Minibinder substitutions against a Nocardia DUF4352 domain

The site on this DUF4352 domain-containing protein from Nocardia is made largely of loops, with aromatic rings and a methionine set among serines, asparagines and glutamates. A binder has to cover the greasy side chains without leaving polar groups buried and unpaired. All structures and binding effects here are computed, and none has been tested experimentally.

Target sequence: MAAEKPKSDIAPAGTAVRDGQFEFLVTKVDQGATHVGDGFWSEDAKGEFVLVHVSVSNIGKRPQTYFASNLRLFDDQDRRFEASFEADAALNNGPTSEELNPGQQISAVIAFDVPKGLAPVQIQFCDSMFSRGAKVALR

Starting binder, 67 residues: SKKRPEKIREAYKKFKEEIDKLYKEAMKELDIAEKKGDKEEMRYIKLKNYENEEKLIKKFLKYAKKV

The binder meets the site with two helices. Each mutant is compared with the template, the best design up to that point, and substitutions always refer to the binder.

1. The P5N mutant's predicted grip on the target is far looser than before. In the template, P5 on helix 1 rests against target W41; with asparagine there, no reliable complex is modeled. A polar amide is probably a poor substitute for the proline ring beside an indole.

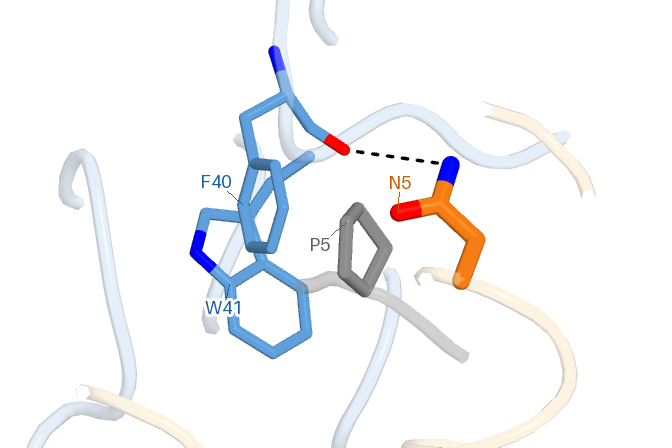
P5N near target F40 and W41, with the old side chain in gray, the new one in orange and target residues in blue. Dashes in these pictures mark polar contacts in a single prediction; the discussion ignores those that don't recur across predictions.

2. With I19L+Y50E, the binder is predicted to hold the target more tightly. Position 19 only grazes target M129 with either side chain. On helix 2, Y50 lies against target S128, whereas E50 hydrogen-bonds to that serine and also reaches target F130. The new bond is a plausible source of the gain, though I19L may contribute. Both substitutions enter the template.

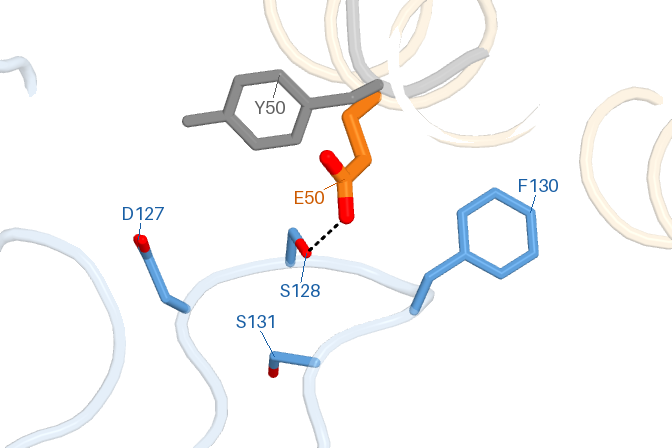
Y50E with target D127, S128, F130 and S131.

3. Upon R4K+Y23F, the complex is expected to form less readily. Binder R4 hydrogen-bonds to the backbone of target N93, while K4 leans on target F40 instead. F23 keeps the tyrosine's contacts with target M129 and F130. Elsewhere, binder K46 loses target F130 and binder L61 loses target P95. The missing backbone bond may matter, but so may the missing hydroxyl.

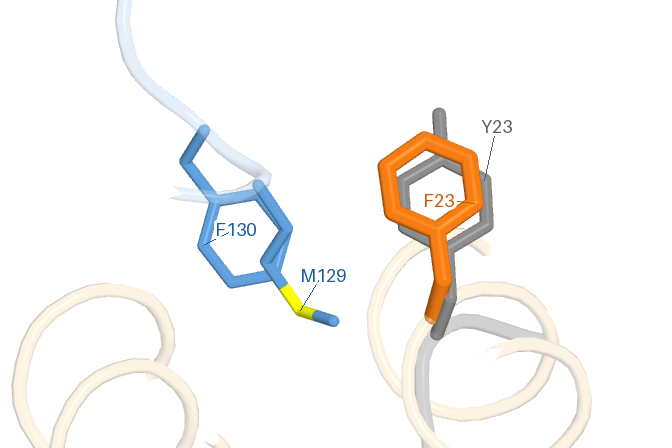
Y23F beside target M129 and F130.

4. The predicted consequence of P5A+E53D is greatly weakened binding. A5 still touches target W41. Binder E53, on helix 2, contacts target S128 and M129 and hydrogen-bonds to the M129 backbone; D53 keeps only the M129 packing, presumably because it is too short. Helix 1 also changes partners: R9 trades its salt bridge with target E43 for contacts with target F40 and W41, R4 releases target N93, and I8 leaves target F85. Either substitution could be responsible.

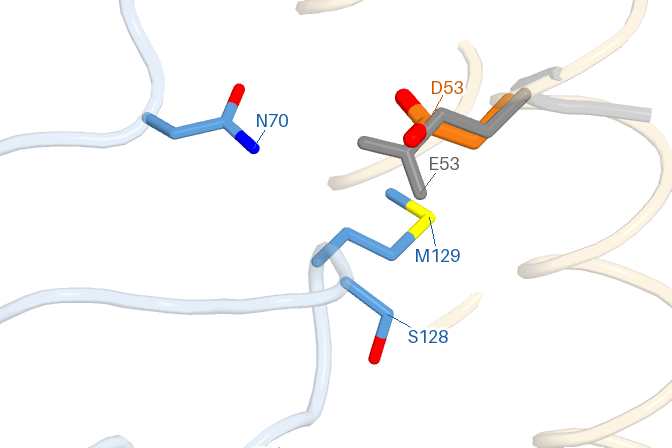
E53D with target N70, S128 and M129.

5. The Y12W+L61M mutant has a looser modeled grip than the template. Binder Y12 touches target F85, and W12 adds target F67. M61 meets target F67, P95 and S97, just as the leucine does. The contacts do not explain the loss, but touching more of the target is evidently no guarantee of a better prediction.

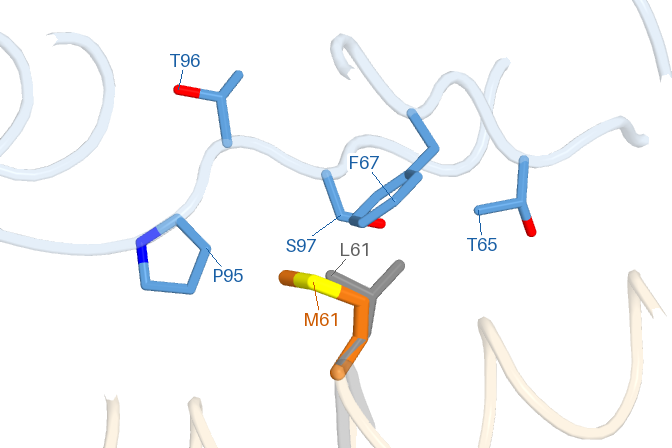
L61M with target T65, F67, P95, T96 and S97.

6. With R4I+K65E, the binder is expected to attach more loosely. Isoleucine cannot make the arginine's hydrogen bond to target N93 and lies against target W41 and E86 instead, while position 65 loses its faint contact with target S97. Binder K2 gains backbone hydrogen bonds with target F40 and S42, and binder K3 a salt bridge with target D44. These apparently fail to compensate, as binder L30 also leaves target F130 and binder F60 leaves target P95.

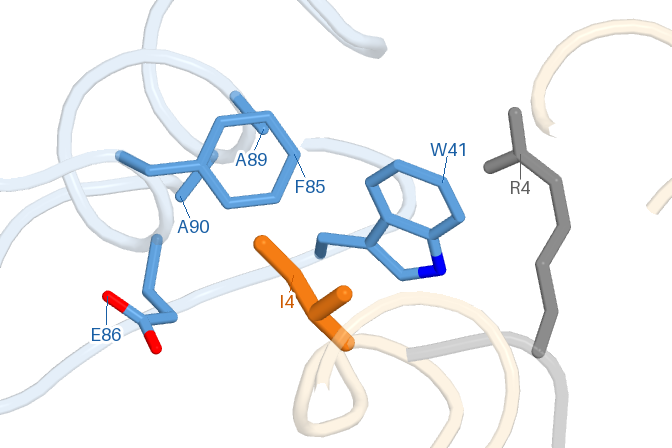
R4I near target W41, F85, E86, A89 and A90, with the old binder laid onto the new pose.

7. Upon P5W+E53L, the complex is predicted to form far less readily. No dependable pose emerges, so the new contacts are unknown. Tryptophan may be too bulky for the proline's place against target W41, and leucine has no side-chain group to take over the hydrogen bond to target M129.

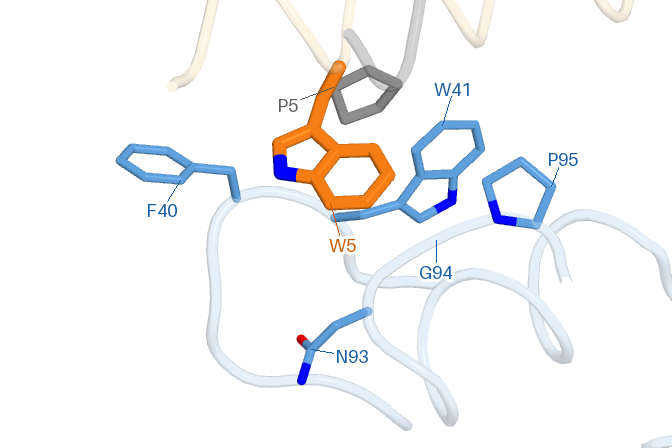
P5W near target F40, W41, N93, G94 and P95.

8. The computed consequence of Y23H+F60K is much weaker binding. In the template, Y23 covers target M129 and F130, and F60 sits among target F67, F85 and P95. The mutant cannot be placed with any certainty. Both substitutions make a greasy contact more polar, and a lysine charge among those rings is likely to be costly.

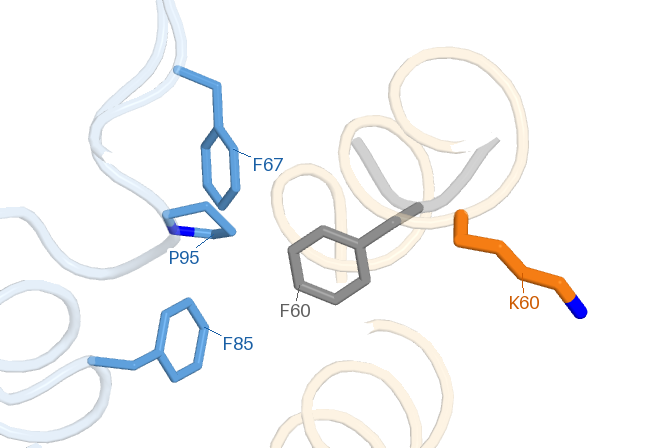
F60K with target F67, F85 and P95, the mutant overlaid on the template's pose.

9. The K58Y+A64E mutant's expected grip is far looser, and its position on the target is unresolved. Binder K58 only brushes target T65, whereas A64 fits against target P95. Glutamate probably brings too much bulk and charge to that spot, although the tyrosine's share is unknown.

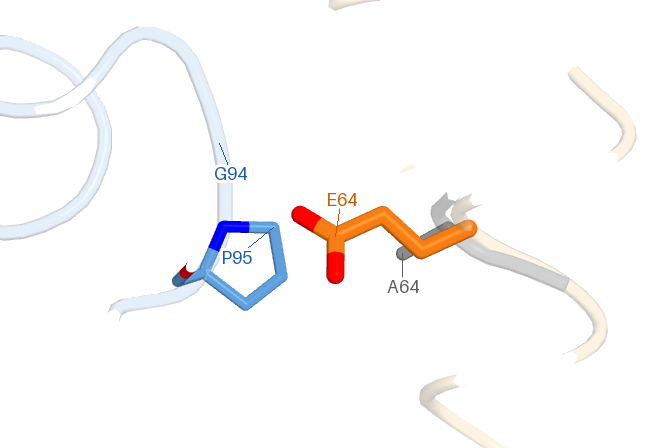
A64E near target G94 and P95, the mutant overlaid on the template's pose.

10. With I8F+L22W, the binder is predicted to hold on much more loosely. F8 retains the isoleucine's contacts with target W41, F85 and P95 and adds target A89. Position 22 switches from target M129 to F130. Binder K2 and L19 pick up target F40 and M129, respectively, but binder K46 loses target F130 and binder F60 loses target P95. The larger rings on helix 1 may be crowding helix 2 away from its partners.

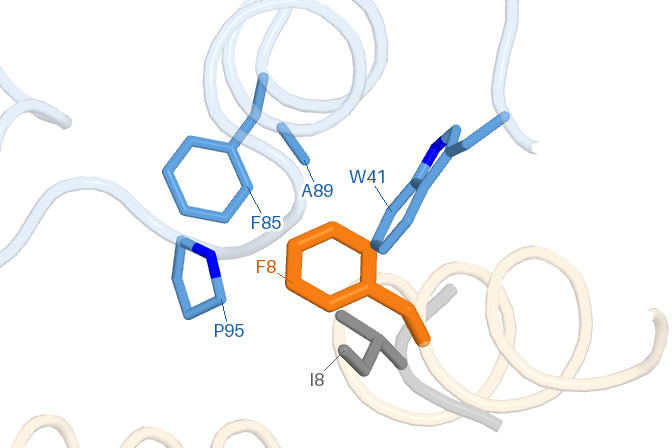
I8F with target W41, F85, A89 and P95.

11. Upon I45Y, the complex is expected to form more readily. Neither side chain at this helix 2 position makes lasting contact with the target. Binder L19 now settles against target M129, while binder L30 leaves target F130. The benefit is presumably indirect, perhaps a small adjustment between the helices. Y45 joins the template.

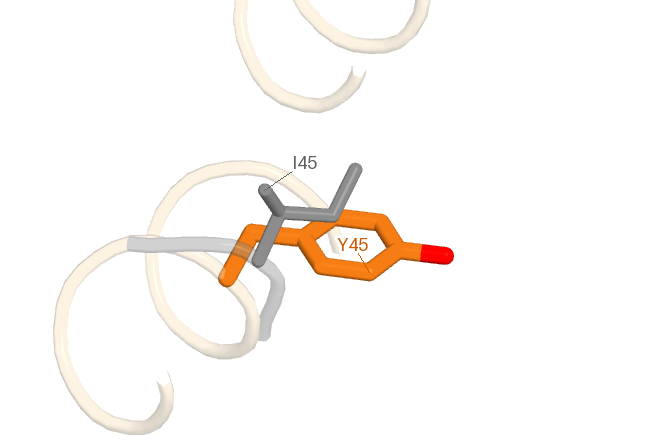
I45Y, with no target residue close enough to draw.

12. The predicted consequence of F15Q is sharply weakened binding. Binder F15, on helix 1, lies against target F67, whereas glutamine finds no stable partner, and binder R9 also loses its contact with target E86. As the substitution is made alone, it is good evidence that the phenylalanine matters, probably by covering the target's ring.

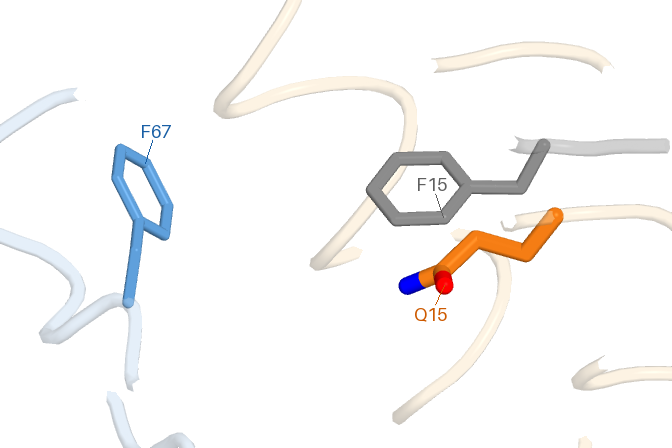
F15Q beside target F67.

13. The N49Y+K58E mutant's modeled grip is far looser, with no trustworthy pose. In the template, N49 nestles against target F130, and K58 skims target T65. Tyrosine may not fit in the asparagine's space, or the charge reversal may be unfavorable near a target rich in acidic residues.

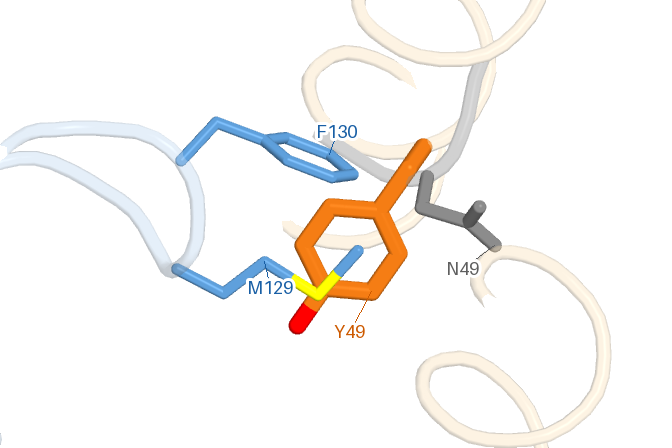
N49Y near target M129 and F130.

14. With R4Y+F60V, the binder is expected to attach much more loosely, and its placement is uncertain. The mutant gives up the arginine that bonds to target N93 and the ring that spans target F67, F85 and P95. Valine is nonpolar but may be too small to fill that space.

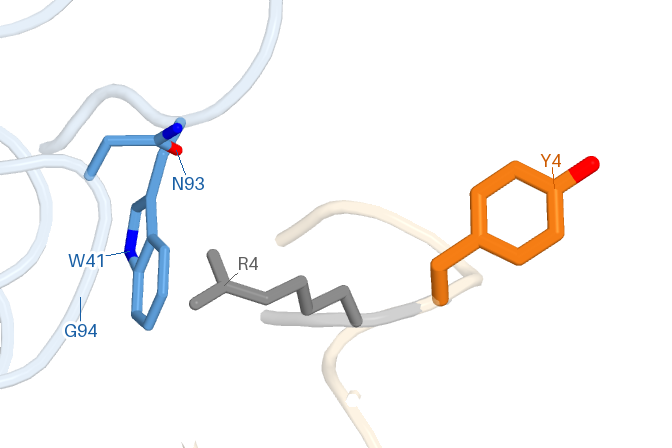
R4Y near target W41, N93 and G94, the mutant overlaid on the template's pose.

15. Upon R43A, the complex is predicted to form about as readily. Neither arginine nor alanine at this helix 2 position engages the target consistently, which fits the neutral result. The template keeps its arginine.

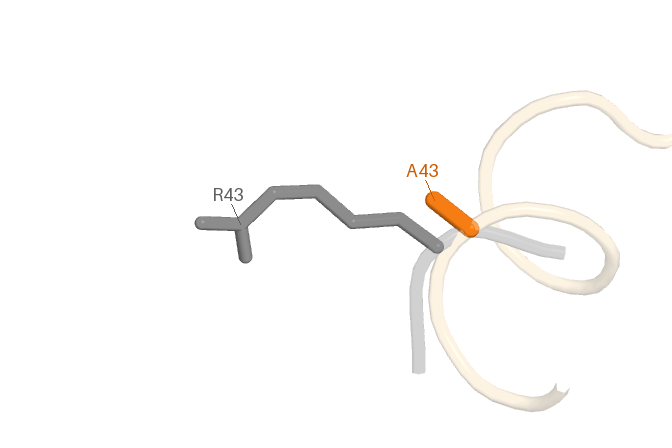
R43A, with no target residue within drawing range.

16. The computed consequence of I8E is greatly weakened binding. Binder I8 is wedged against target W41 and F85, and with glutamate there the model settles on no credible complex. The likely cost is that of stripping water from a carboxylate to put it between aromatic rings.

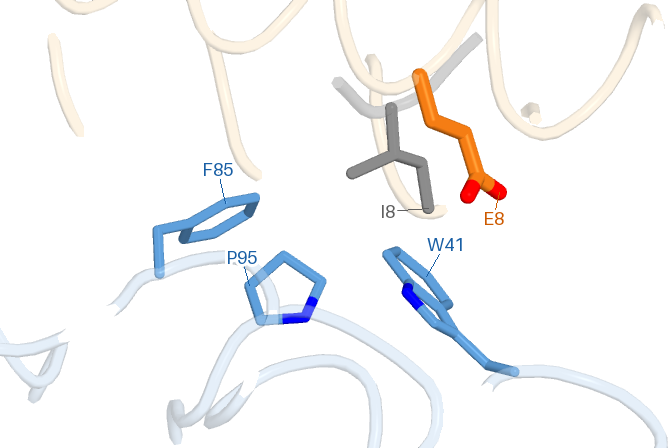
I8E with target W41, F85 and P95, the mutant overlaid on the template's pose.

17. The E40K+E54R mutant's predicted grip is tighter than before. Neither helix 2 position has a persistent target contact, before or after, so contacts offer no explanation. Replacing acids with bases may improve long-range attraction to the acidic target, or alter the binder's own stability. Both substitutions are carried forward, their separate effects unknown.

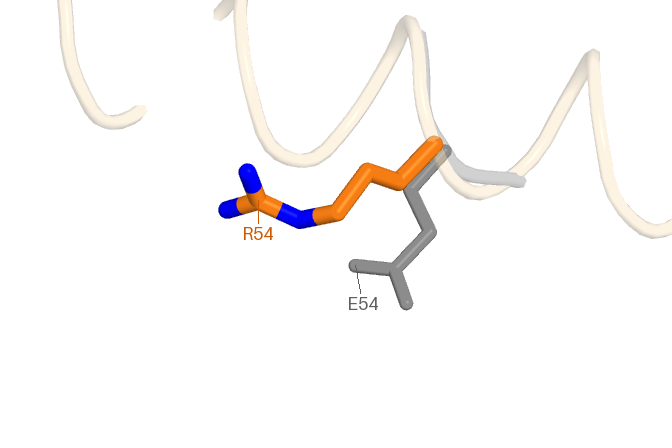
E54R, with no target residue near enough to show.

18. With E53Q+F60D, the binder is predicted to hold the target far more loosely, and no convincing pose remains. In this template, E53 hydrogen-bonds to target N70 as well as the M129 backbone. Glutamine keeps the length but drops the charge, while D60 would put a carboxylate among target F67, F85 and P95. The aspartate looks the harsher change, though neither is tested alone.

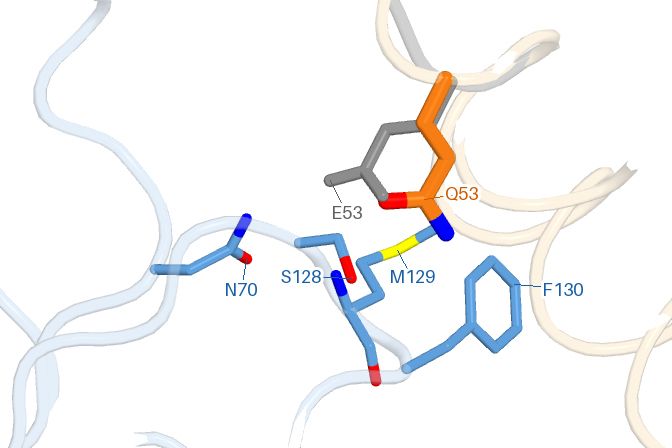
E53Q with target N70, S128, M129 and F130, the mutant overlaid on the template's pose.

The best design carries I19L+E40K+I45Y+Y50E+E54R. It has a confidently modeled interface and is predicted to bind far better than the starting binder.

Final sequence: SKKRPEKIREAYKKFKEELDKLYKEAMKELDIAEKKGDKKEMRYYKLKNEENERKLIKKFLKYAKKV

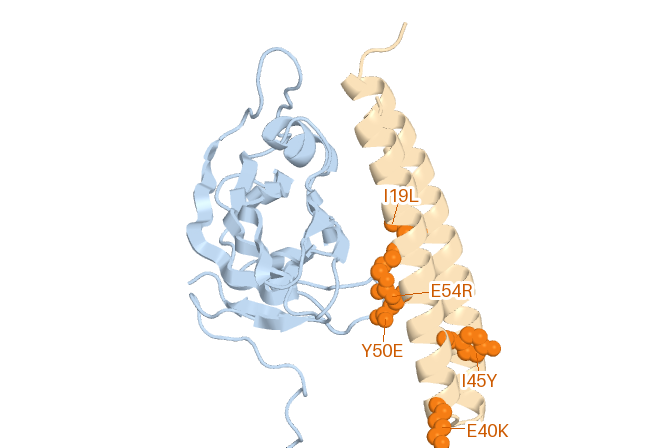
The final complex, with the target in pale blue, the binder in pale orange and side chains that differ from the start as orange spheres.

The predictions favor nonpolar cover for two target patches. Target W41, F67, F85 and P95 are met by binder P5, I8, Y12, F15, I57, F60, L61 and A64. Single substitutions support a nonpolar residue at 5, 8 and 15 most directly; paired ones suggest a large ring at 60 and a small side chain at 64. Target M129 and F130 are enclosed by binder L19, L22, Y23, A26, K46 and N49.

Around these patches, the models favor polar side chains with enough reach: binder R4 to the target N93 backbone, R9 to target E43, E50 to target S128, and E53 to target N70 and the M129 backbone. Every mutant that replaces R4, E53 or F60 fares worse, though always with a second substitution present. Away from the interface, Y45 and the K40 and R54 pair are favored. The changes to avoid, on these predictions, are polar or charged groups against the target's rings, bulkier side chains where the fit is already close, and loss of the hydrogen bonds to the target's loop backbone.